**One Enzyme Domain, One Antibody: Reading a Binding Interface Substitution by Substitution**

Our target is an AMP-binding enzyme C-terminal domain-containing protein from a Hydrogenedentes bacterium; the sequence shown may be just one domain of it. The binder is an antibody Fv, a heavy and a light variable domain. Residues are numbered sequentially along each chain shown.

Target sequence: MSYKVIEETLLKHPDVVEVCAIAVPKPSKEREAKAFVVLREGRKATAEELKEFLCSQVNGLSEKVEVQVIDELPKSSTGAVLRRELVKLC

Starting design, heavy and light chains: VH: QVQLQESGPGLVKPSETLSVTCTVSGGSISSGPGLLGWIRQPPGKGLEWIGSIFLSGFALYNPSLKSRVTISVDTSKNQFSLKLSSVTAADTAVYYCARRNLPVMDTSGVYVRSNSFHWGQGTLVTVSS VL: DIQMTQSPSTLSASVGDSVTITCRASQSISSKLAWYQQKPGKAPKLLIYKATILQSGVPSRFSGSGSGTEFTLTISSLQPDDFATYYCQQYNLFPYTFGQGTKLEIK

Backbone model:
Amino acid sequence: MSYKVIEETLLKHPDVVEVCAIAVPKPSKEREAKAFVVLREGRKATAEELKEFLCSQVNGLSEKVEVQVIDELPKSSTGAVLRRELVKLC
Amino acid sequence: QVQLQESGPGLVKPSETLSVTCTVSGGSISSGPGLLGWIRQPPGKGLEWIGSIFLSGFALYNPSLKSRVTISVDTSKNQFSLKLSSVTAADTAVYYCARRNLPVMDTSGVYVRSNSFHWGQGTLVTVSS
Amino acid sequence: DIQMTQSPSTLSASVGDSVTITCRASQSISSKLAWYQQKPGKAPKLLIYKATILQSGVPSRFSGSGSGTEFTLTISSLQPDDFATYYCQQYNLFPYTFGQGTKLEIK
């Protein structure tokens, strides 16, 4: 599972501003990774649209990646994404 | 029951723009996540995907047509449209609209909405002088 | 682009026969394949999606199998209504692509 490919592909969607993809704690055939997506202000893409976009661009990833739209990525005081906080959303 | 119906010009002159509109009835175009597509079939020939548009307004096109095609959605009118510019006789075809309902999975990993596919009846557009 | 190749291009059969149409993808499409039936002057009708799942209202004599790159549509006990052109379609990667069609004719 290439999290960089997931993030780079989703960032190609015009509604997407930030992405962080992580491994899920208890993976299955349908859930190996989860991508948390922040949208540009006023944009309407849904998690289902973003997953279909990802699937349509990269062969073999779509069935193993869950997408969630969130208002903001959790960050430290220095601006680093707090992946432990994202794991709690899995 | 959701139904799709194409409305097109019938006849278009070479070099002009072909325009077809798909009207959705029996339900809202926005009732759930969906992908709205256009497919064409020249008389006696096979099917070619032209492009699709997500309900967000983001469109993806067949590379063979990309420079000439625009797809748009108007959720307030329950419609989506195709424009194909600079047409030639090779663009003569039956034009179909279609909607694919995208699957939805709950937080437990169980699908609560499956794929479904709906096609319009098709409308013939002839490109002729 | 994923090329979809159907075989045979034309198939002759009699009422009551069982026939198989194959569809090959140039790269894996997982199970994201649909089968359509089309009669002259009519829109394509969805028969099967996700390679194996029968669309509501389609007779059980239609069945689909396969995954990855090789797929089949089987029609057992052919009826007069089954003589038509059949298309496969992948919906795994853009651009979506169709097979060239298989014309099933009455012998």

Let us begin with how this design sits. Its modelled footprint covers a target helix running through Glu48, Glu49, Glu52 and Phe53, and the loop just after it, around Asn59. The heavy chain takes the helix. In CDR-H2, Phe54 packs against Glu49, Glu52 and Phe53, Ser56 hydrogen-bonds to Glu49, Phe58 covers His13, Pro14 and Phe53, and Leu60 rests on Phe53. In CDR-H3, Arg100 forms a salt bridge with Glu52, while Leu102 and Val104 pack on Glu52 and Glu48. Pro33 of CDR-H1 also packs on Glu48.

The light chain takes the loop. Gln27, Ser28 and Asn92 all hydrogen-bond to Asn59, Ser28 through its backbone. Leu93 packs across Ser56 to Asn59, Phe94 pairs backbone to backbone with Ser56, and Tyr96 hydrogen-bonds to Glu52.

Both the structures and the direction of every change in binding come from computation, and no measurement has confirmed them. Each mutant is compared with the incumbent, the best design so far.

Mutant 1. The first substitution is tyrosine in place of heavy Phe54, in CDR-H2. It is expected to be a weaker binder than the incumbent. Phe54 packs on target Glu49, Glu52 and Phe53. With tyrosine, the antibody is modelled in a different pose: Tyr54 packs on Pro74, Leu82 and Glu85, and its side chain hydrogen-bonds to the backbone of Lys75. The added hydroxyl is perhaps a poor fit for the original greasy contact. The incumbent stays.

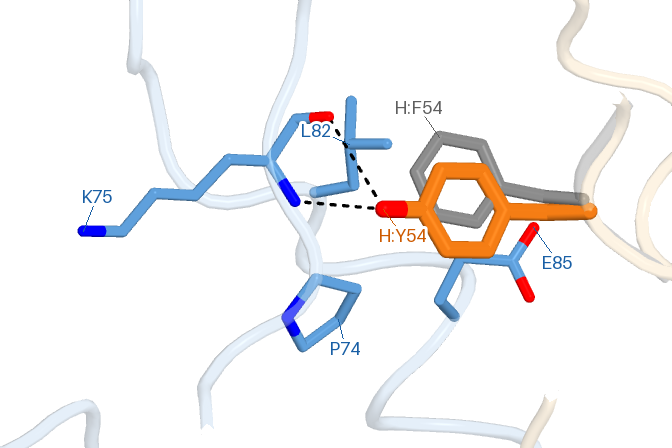
Tyrosine (orange) in place of heavy Phe54 (gray), with the old binder laid onto the new pose and target Pro74, Lys75, Leu82 and Glu85 in blue. In every panel, a dashed line is a polar contact in that particular model; a bond that most other predictions lack is treated as absent in the text.

Mutant 2. Now the light chain: alanine in place of Leu93, in CDR-L3. Computed binding goes down, and by a lot. Leu93 packs along four target residues, Ser56, Gln57, Val58 and Asn59. For the alanine version the model settles on no reliable placement, so there are no new contacts to trust. Alanine is much smaller, and the likely cost is lost packing along that stretch. The incumbent stays.

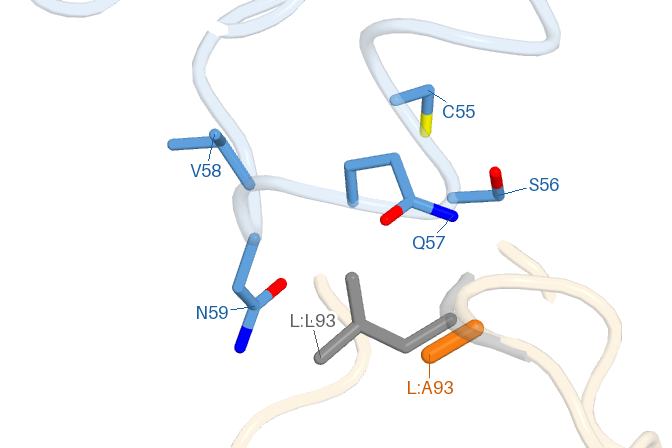
Alanine (orange) in place of light Leu93 (gray), with target Cys55, Ser56, Gln57, Val58 and Asn59 in blue.

Mutant 3. Back to heavy Phe54, this time with asparagine in its place. By the model, this one is far less likely to bind. The incumbent's ring lies against Glu49, Glu52 and Phe53 of the target helix; the mutant has no dependable modelled pose. Asparagine is small and polar, so it probably cannot replace the greasy contact with Phe53. It is not carried forward.

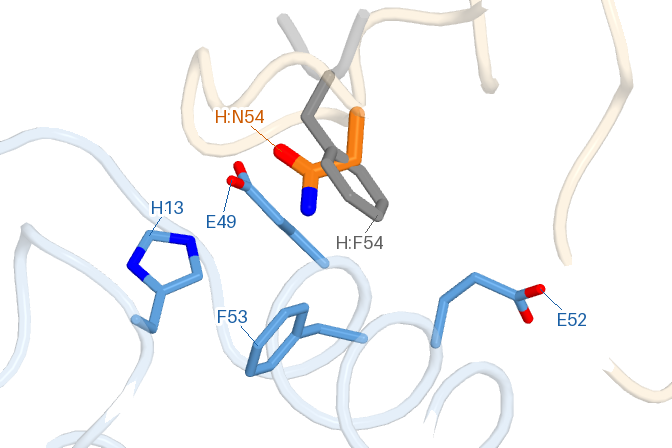
Asparagine (orange) in place of heavy Phe54 (gray), with the variant laid onto the earlier design's pose and target His13, Glu49, Glu52 and Phe53 in blue.

Mutant 4. Same position, heavy Phe54, now replaced by leucine. The mutant is predicted to bind much more weakly. Leucine is greasy, as phenylalanine is, yet once more the model offers no pose worth reading for contacts. What leucine lacks is the aromatic ring, and that may be what this spot beside Glu49, Glu52 and Phe53 relies on. The incumbent holds its place.

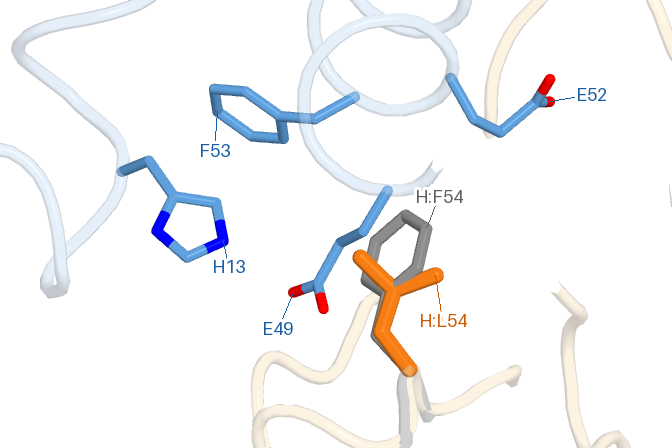
Leucine (orange) in place of heavy Phe54 (gray), with the variant laid onto the earlier design's pose and target His13, Glu49, Glu52 and Phe53 in blue.

Mutant 5. Threonine in place of light Leu93. It is expected to be a weaker binder. Where leucine packs from Ser56 to Asn59, threonine makes only slight contact with Cys55, Ser56 and Asn59. Light Lys32 now packs on Cys55, but heavy Leu60 no longer packs on Phe53, and light Gln27 loses its hydrogen bond to Asn59. Threonine's smaller, more polar side chain probably gives up useful greasy surface. The incumbent remains.

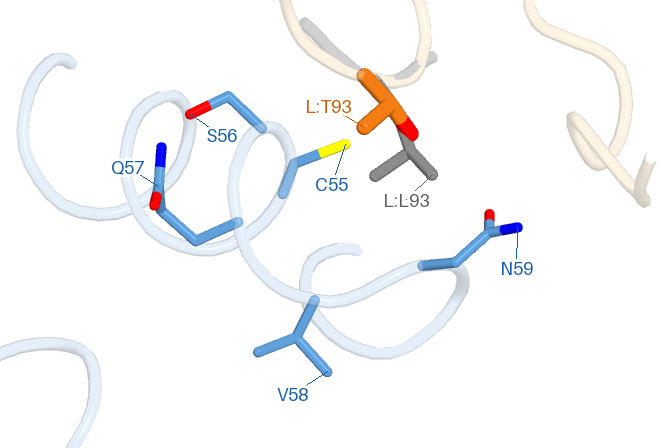
Threonine (orange) in place of light Leu93 (gray), with target Cys55, Ser56, Gln57, Val58 and Asn59 in blue.

Mutant 6. We move to CDR-H3, with serine in place of heavy Asp106. Computed binding goes up. Neither side chain has a steady contact with the target, so any effect is indirect. Around it, the backbone of heavy Leu55 gains a hydrogen bond to Glu49, Leu102 also packs on Glu49, and Ser56 trades its hydrogen bond to Glu49 for packing on Ala45. One plausible reason is charge: the target's face is rich in glutamates, and serine removes a negative charge from the loop facing it. This mutant becomes the incumbent.

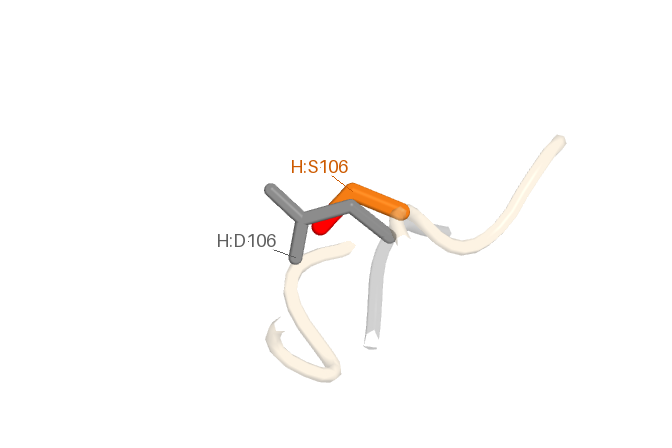
Serine (orange) in place of heavy Asp106 (gray), with no target residue close enough to be drawn.

Mutant 7. Glutamine in place of light Asn92, in CDR-L3. This one is less likely to bind, by the model. That is instructive, because Gln92 keeps the hydrogen bond to target Asn59 and even packs on it. Elsewhere, heavy Ser56 regains its hydrogen bond to Glu49, while the Leu55 backbone bond to Glu49, the packing of Leu102 on Glu49 and a hydrogen bond from light Lys32 to Ser62 all go. Glutamine has the same chemical group on a longer chain, so the extra length may be the problem. The incumbent stays.

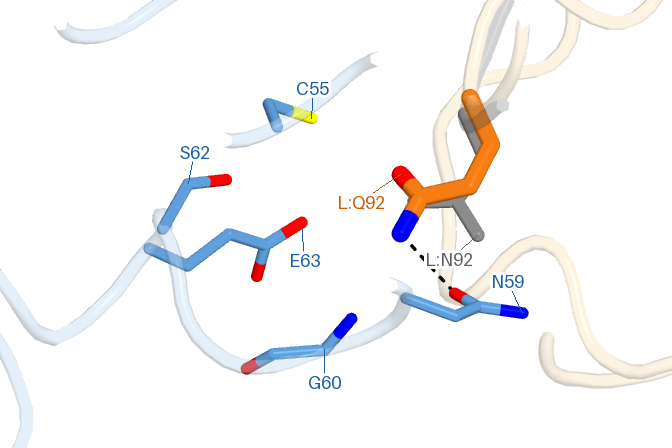
Glutamine (orange) in place of light Asn92 (gray), with target Cys55, Asn59, Gly60, Ser62 and Glu63 in blue.

Mutant 8. Serine in place of heavy Gly34, in CDR-H1. The mutant is predicted to bind more tightly. Gly34 only grazes target Glu49, and Ser34 has no steady contact at all. The changes elsewhere are the very ones listed for mutant 7: Ser56 regains Glu49, and the same three contacts are lost. Since those shifts accompany opposite outcomes in the two mutants, they cannot explain either one, and the contacts leave this gain unexplained. Serine at 34 is carried forward.

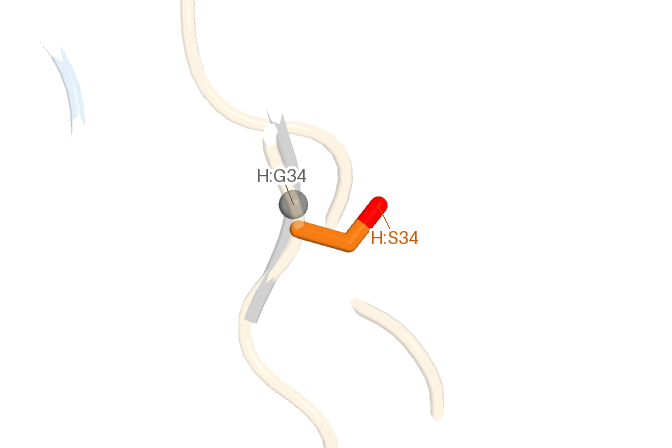
Serine (orange) in place of heavy Gly34 (gray), with no target residue close enough to be drawn.

Mutant 9. Valine in place of heavy Ser56, in CDR-H2. Expect a much weaker binder, says the computation. In the incumbent, Ser56 does two jobs: it packs on target Ala45 and hydrogen-bonds to Glu49. The valine mutant has no trustworthy pose. Valine's side chain cannot hydrogen-bond, so the link to Glu49 is presumably lost. The incumbent stands.

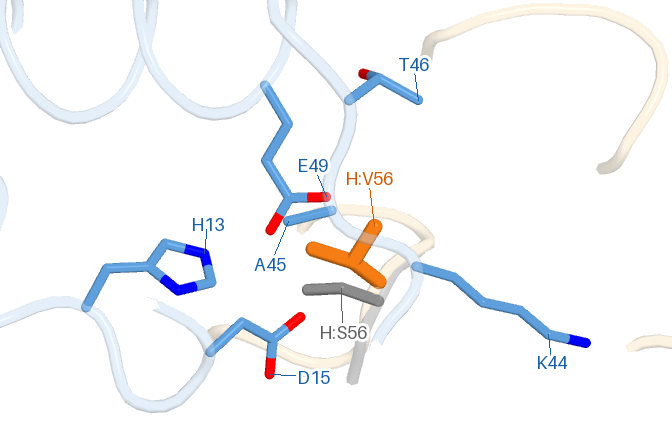
Valine (orange) in place of heavy Ser56 (gray), with the variant laid onto the earlier design's pose and target His13, Asp15, Lys44, Ala45, Thr46 and Glu49 in blue.

Mutant 10. Tyrosine in place of the same heavy Ser56. Computed binding drops sharply. Tyrosine does carry a hydroxyl, as serine does, yet the model again fails to place the antibody with any confidence. The side chain is far larger, and the likeliest trouble is bulk where a small residue sits between Ala45 and Glu49. The incumbent is unchanged.

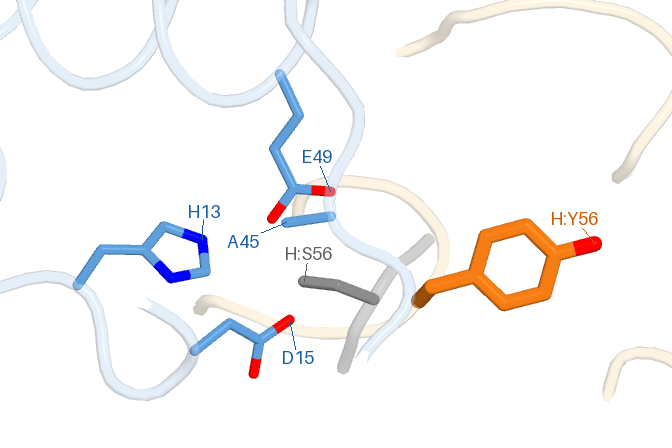
Tyrosine (orange) in place of heavy Ser56 (gray), with the variant laid onto the earlier design's pose and target His13, Asp15, Ala45 and Glu49 in blue.

Mutant 11. Serine in place of light Tyr96, in CDR-L3. It is expected to be a weaker binder. By this stage Tyr96 makes only marginal contact with target Glu52, and Ser96 makes no steady contact. Heavy Leu102 picks up packing on Glu48, while heavy Ser56 loses its packing on Ala45. Serine is much smaller, so some useful bulk may be missing, though such a slight contact explains little. The incumbent stays.

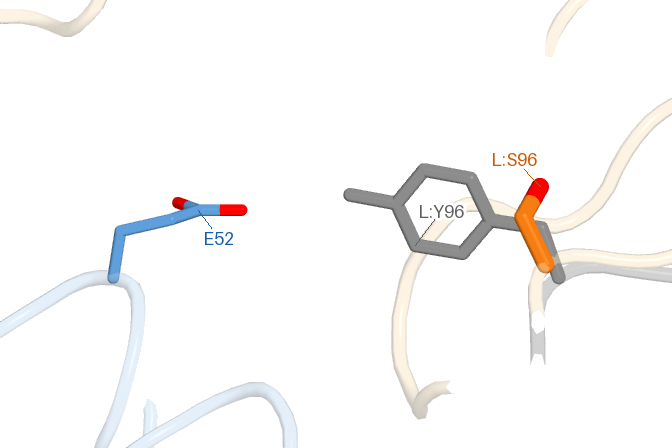
Serine (orange) in place of light Tyr96 (gray), with target Glu52 in blue.

Mutant 12. Isoleucine in place of light Leu93. The model makes it less likely to bind. Isoleucine is as greasy as leucine and just as large, and it still packs on Ser56, Val58 and Asn59; only the contact with Gln57 is gone. Size and polarity cannot account for this, which suggests that the shape of the side chain matters here too. Leucine is retained.

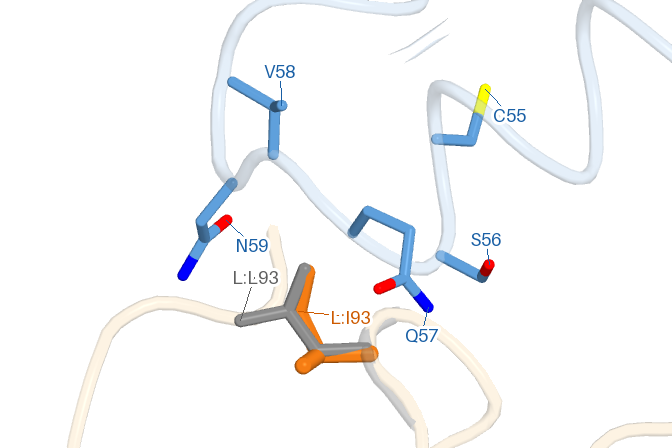
Isoleucine (orange) in place of light Leu93 (gray), with target Cys55, Ser56, Gln57, Val58 and Asn59 in blue.

Mutant 13. Phenylalanine in place of heavy Leu60, at the far end of CDR-H2. It is predicted to bind far more weakly. Yet Phe60 still packs on target Phe53, as Leu60 does, and light Gln27 even gains a hydrogen bond to Asn59. On contacts alone, we would not foresee this drop. The larger ring may be hard to accommodate, but that is a guess. The incumbent stays.

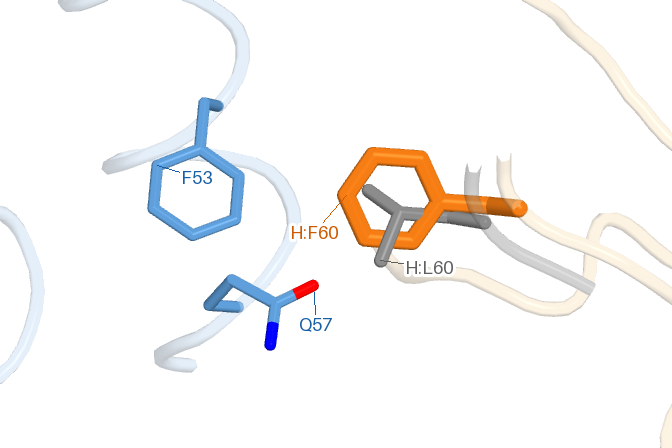
Phenylalanine (orange) in place of heavy Leu60 (gray), with target Phe53 and Gln57 in blue.

Mutant 14. Tryptophan in place of heavy Leu102, in CDR-H3. Computed binding goes down steeply. Leu102 packs on target Glu52; with tryptophan, no pose is reliable enough to interpret. Tryptophan is much bulkier, and there may be no room for it against the helix. It is set aside.

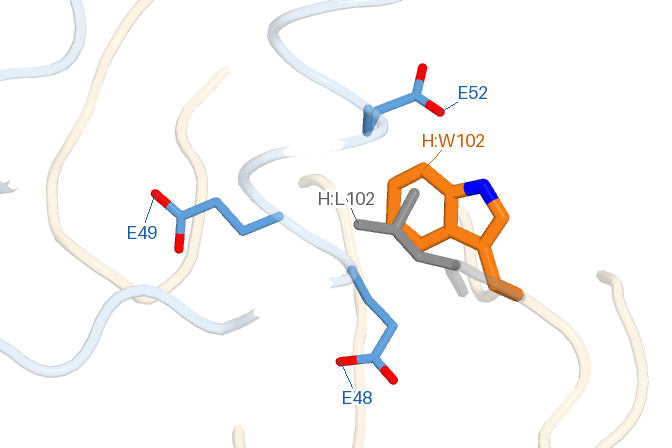
Tryptophan (orange) in place of heavy Leu102 (gray), with the variant laid onto the earlier design's pose and target Glu48, Glu49 and Glu52 in blue.

Mutant 15. Lysine in place of heavy Met105, also in CDR-H3. This mutant is expected to be a stronger binder. Met105 merely brushes target Glu48, whereas Lys105 forms a salt bridge with Glu63, and heavy Tyr111 adds a hydrogen bond to the same glutamate. A positive charge meeting a negative one is the natural inference. Lysine at 105 joins the incumbent.

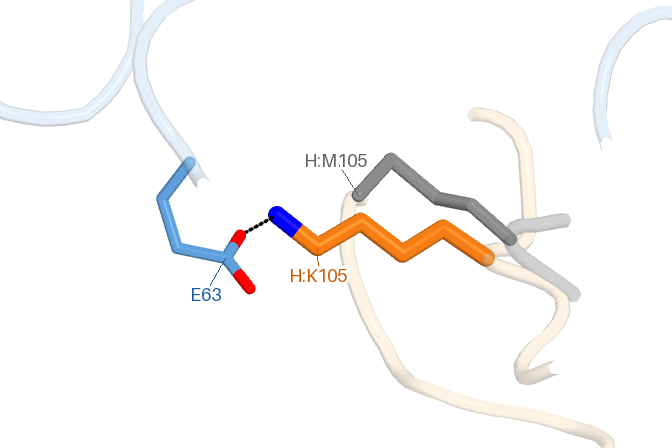
Lysine (orange) in place of heavy Met105 (gray), with target Glu63 in blue.

Mutant 16. Aspartate in place of light Ser28, in CDR-L1. Computed binding is essentially unchanged. Residue 28 reaches target Asn59 through its backbone, and that hydrogen bond is present with either side chain, which probably explains the indifference. With nothing gained, the incumbent keeps its serine.

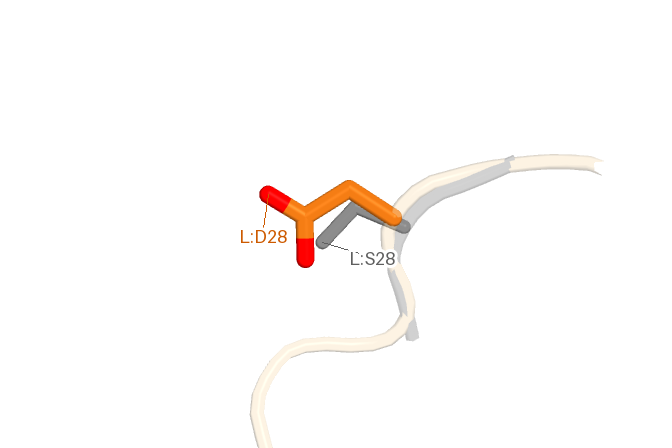
Aspartate (orange) in place of light Ser28 (gray), with no target residue close enough to be drawn.

Mutant 17. Valine in place of heavy Phe58, in CDR-H2. The result is a weaker binder, by prediction. Phe58 packs on target His13, Pro14 and Phe53; Val58 keeps the first two and loses Phe53. The hydrogen bond from heavy Tyr111 to Glu63 disappears as well. Valine is smaller and has no ring, so it likely covers less of this greasy patch. The incumbent stays.

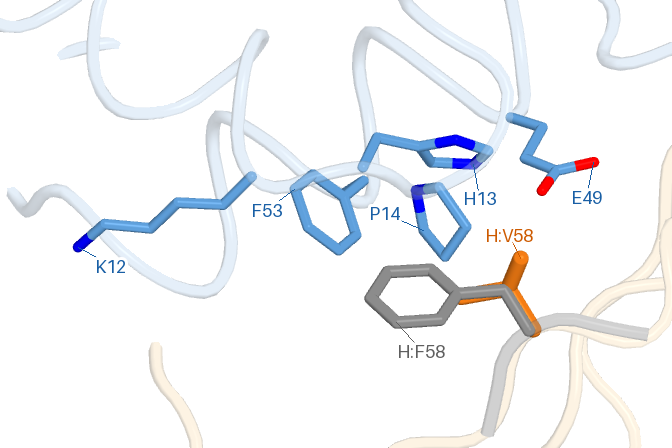
Valine (orange) in place of heavy Phe58 (gray), with target Lys12, His13, Pro14, Glu49 and Phe53 in blue.

Mutant 18. Threonine in place of light Phe94, in CDR-L3. It is predicted to bind more tightly. The backbone pairing with target Ser56 survives the change. Phenylalanine's packing on Ser56 is lost, and Thr94 makes a hydrogen bond to Gln57 instead. Ser56 and Gln57 are both polar, so a small polar side chain plausibly suits them better than a greasy ring. This mutant replaces the incumbent.

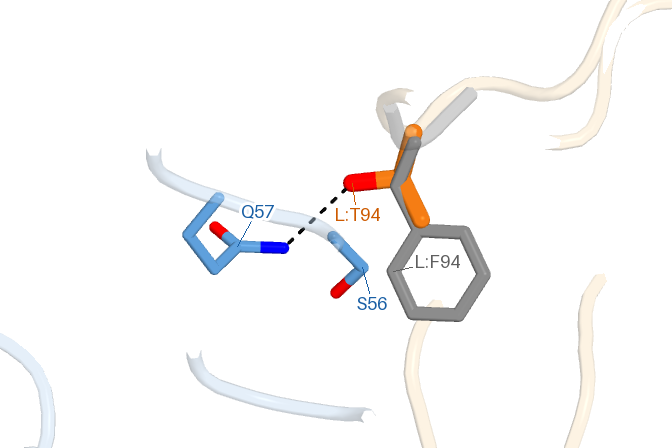
Threonine (orange) in place of light Phe94 (gray), with target Ser56 and Gln57 in blue.

That mutant is the overall best. It carries four substitutions, serine at heavy 34, lysine at heavy 105, serine at heavy 106 and threonine at light 94, and it is predicted to bind far more tightly than the starting design.

Final design, heavy and light chains: VH: QVQLQESGPGLVKPSETLSVTCTVSGGSISSGPSLLGWIRQPPGKGLEWIGSIFLSGFALYNPSLKSRVTISVDTSKNQFSLKLSSVTAADTAVYYCARRNLPVKSTSGVYVRSNSFHWGQGTLVTVSS VL: DIQMTQSPSTLSASVGDSVTITCRASQSISSKLAWYQQKPGKAPKLLIYKATILQSGVPSRFSGSGSGTEFTLTISSLQPDDFATYYCQQYNLTPYTFGQGTKLEIK

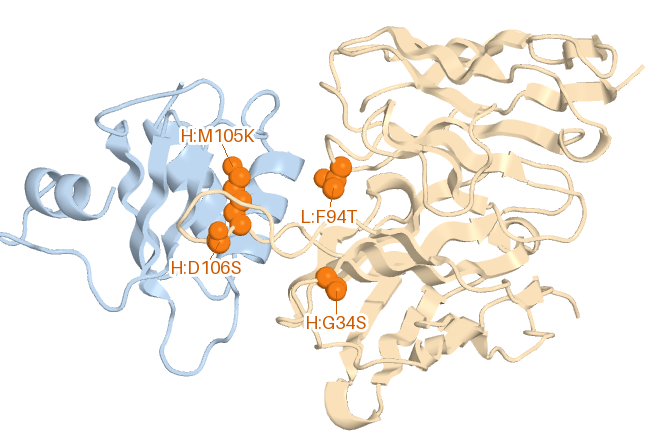
The whole final complex, with the target in pale blue, the binder in pale orange and the side chains that differ from the start as orange spheres.

So what does this target want from a binder? On the heavy chain, the predictions favor a greasy CDR-H2 around target Phe53. Position 54 favors phenylalanine over tyrosine, leucine and asparagine, so both the ring and its lack of a hydroxyl seem to matter. Position 58 favors phenylalanine over valine, and position 60 leucine over phenylalanine. Between them, position 56 favors serine, small and able to hydrogen-bond to Glu49; valine and tyrosine each lack one of those qualities.

In CDR-H3, the target's glutamates appear to reward positive charge. Arg100 pairs with Glu52 throughout our description, though it was never varied. Lysine at 105 is favored over methionine, but its salt bridge with Glu63 is not among the steady contacts of the final model, while Tyr111's hydrogen bond to Glu63 is. Serine is favored over aspartate at 106, and leucine over the bulky tryptophan at 102.

On the light chain, position 93 favors leucine: alanine, threonine and isoleucine all fall short, so both size and shape seem to count. Position 92 favors asparagine over the longer glutamine, position 94 a small polar threonine over phenylalanine, and position 96 tyrosine over serine. Position 28 tolerates change, since its backbone does the work.

What to avoid, then, is extra bulk at heavy 56, 60 and 102, lost greasy surface at heavy 54 and 58 and light 93, and perhaps negative charge in CDR-H3 facing the glutamates. The benefit of serine at heavy 34 remains unexplained, a reminder that contacts tell only part of the story.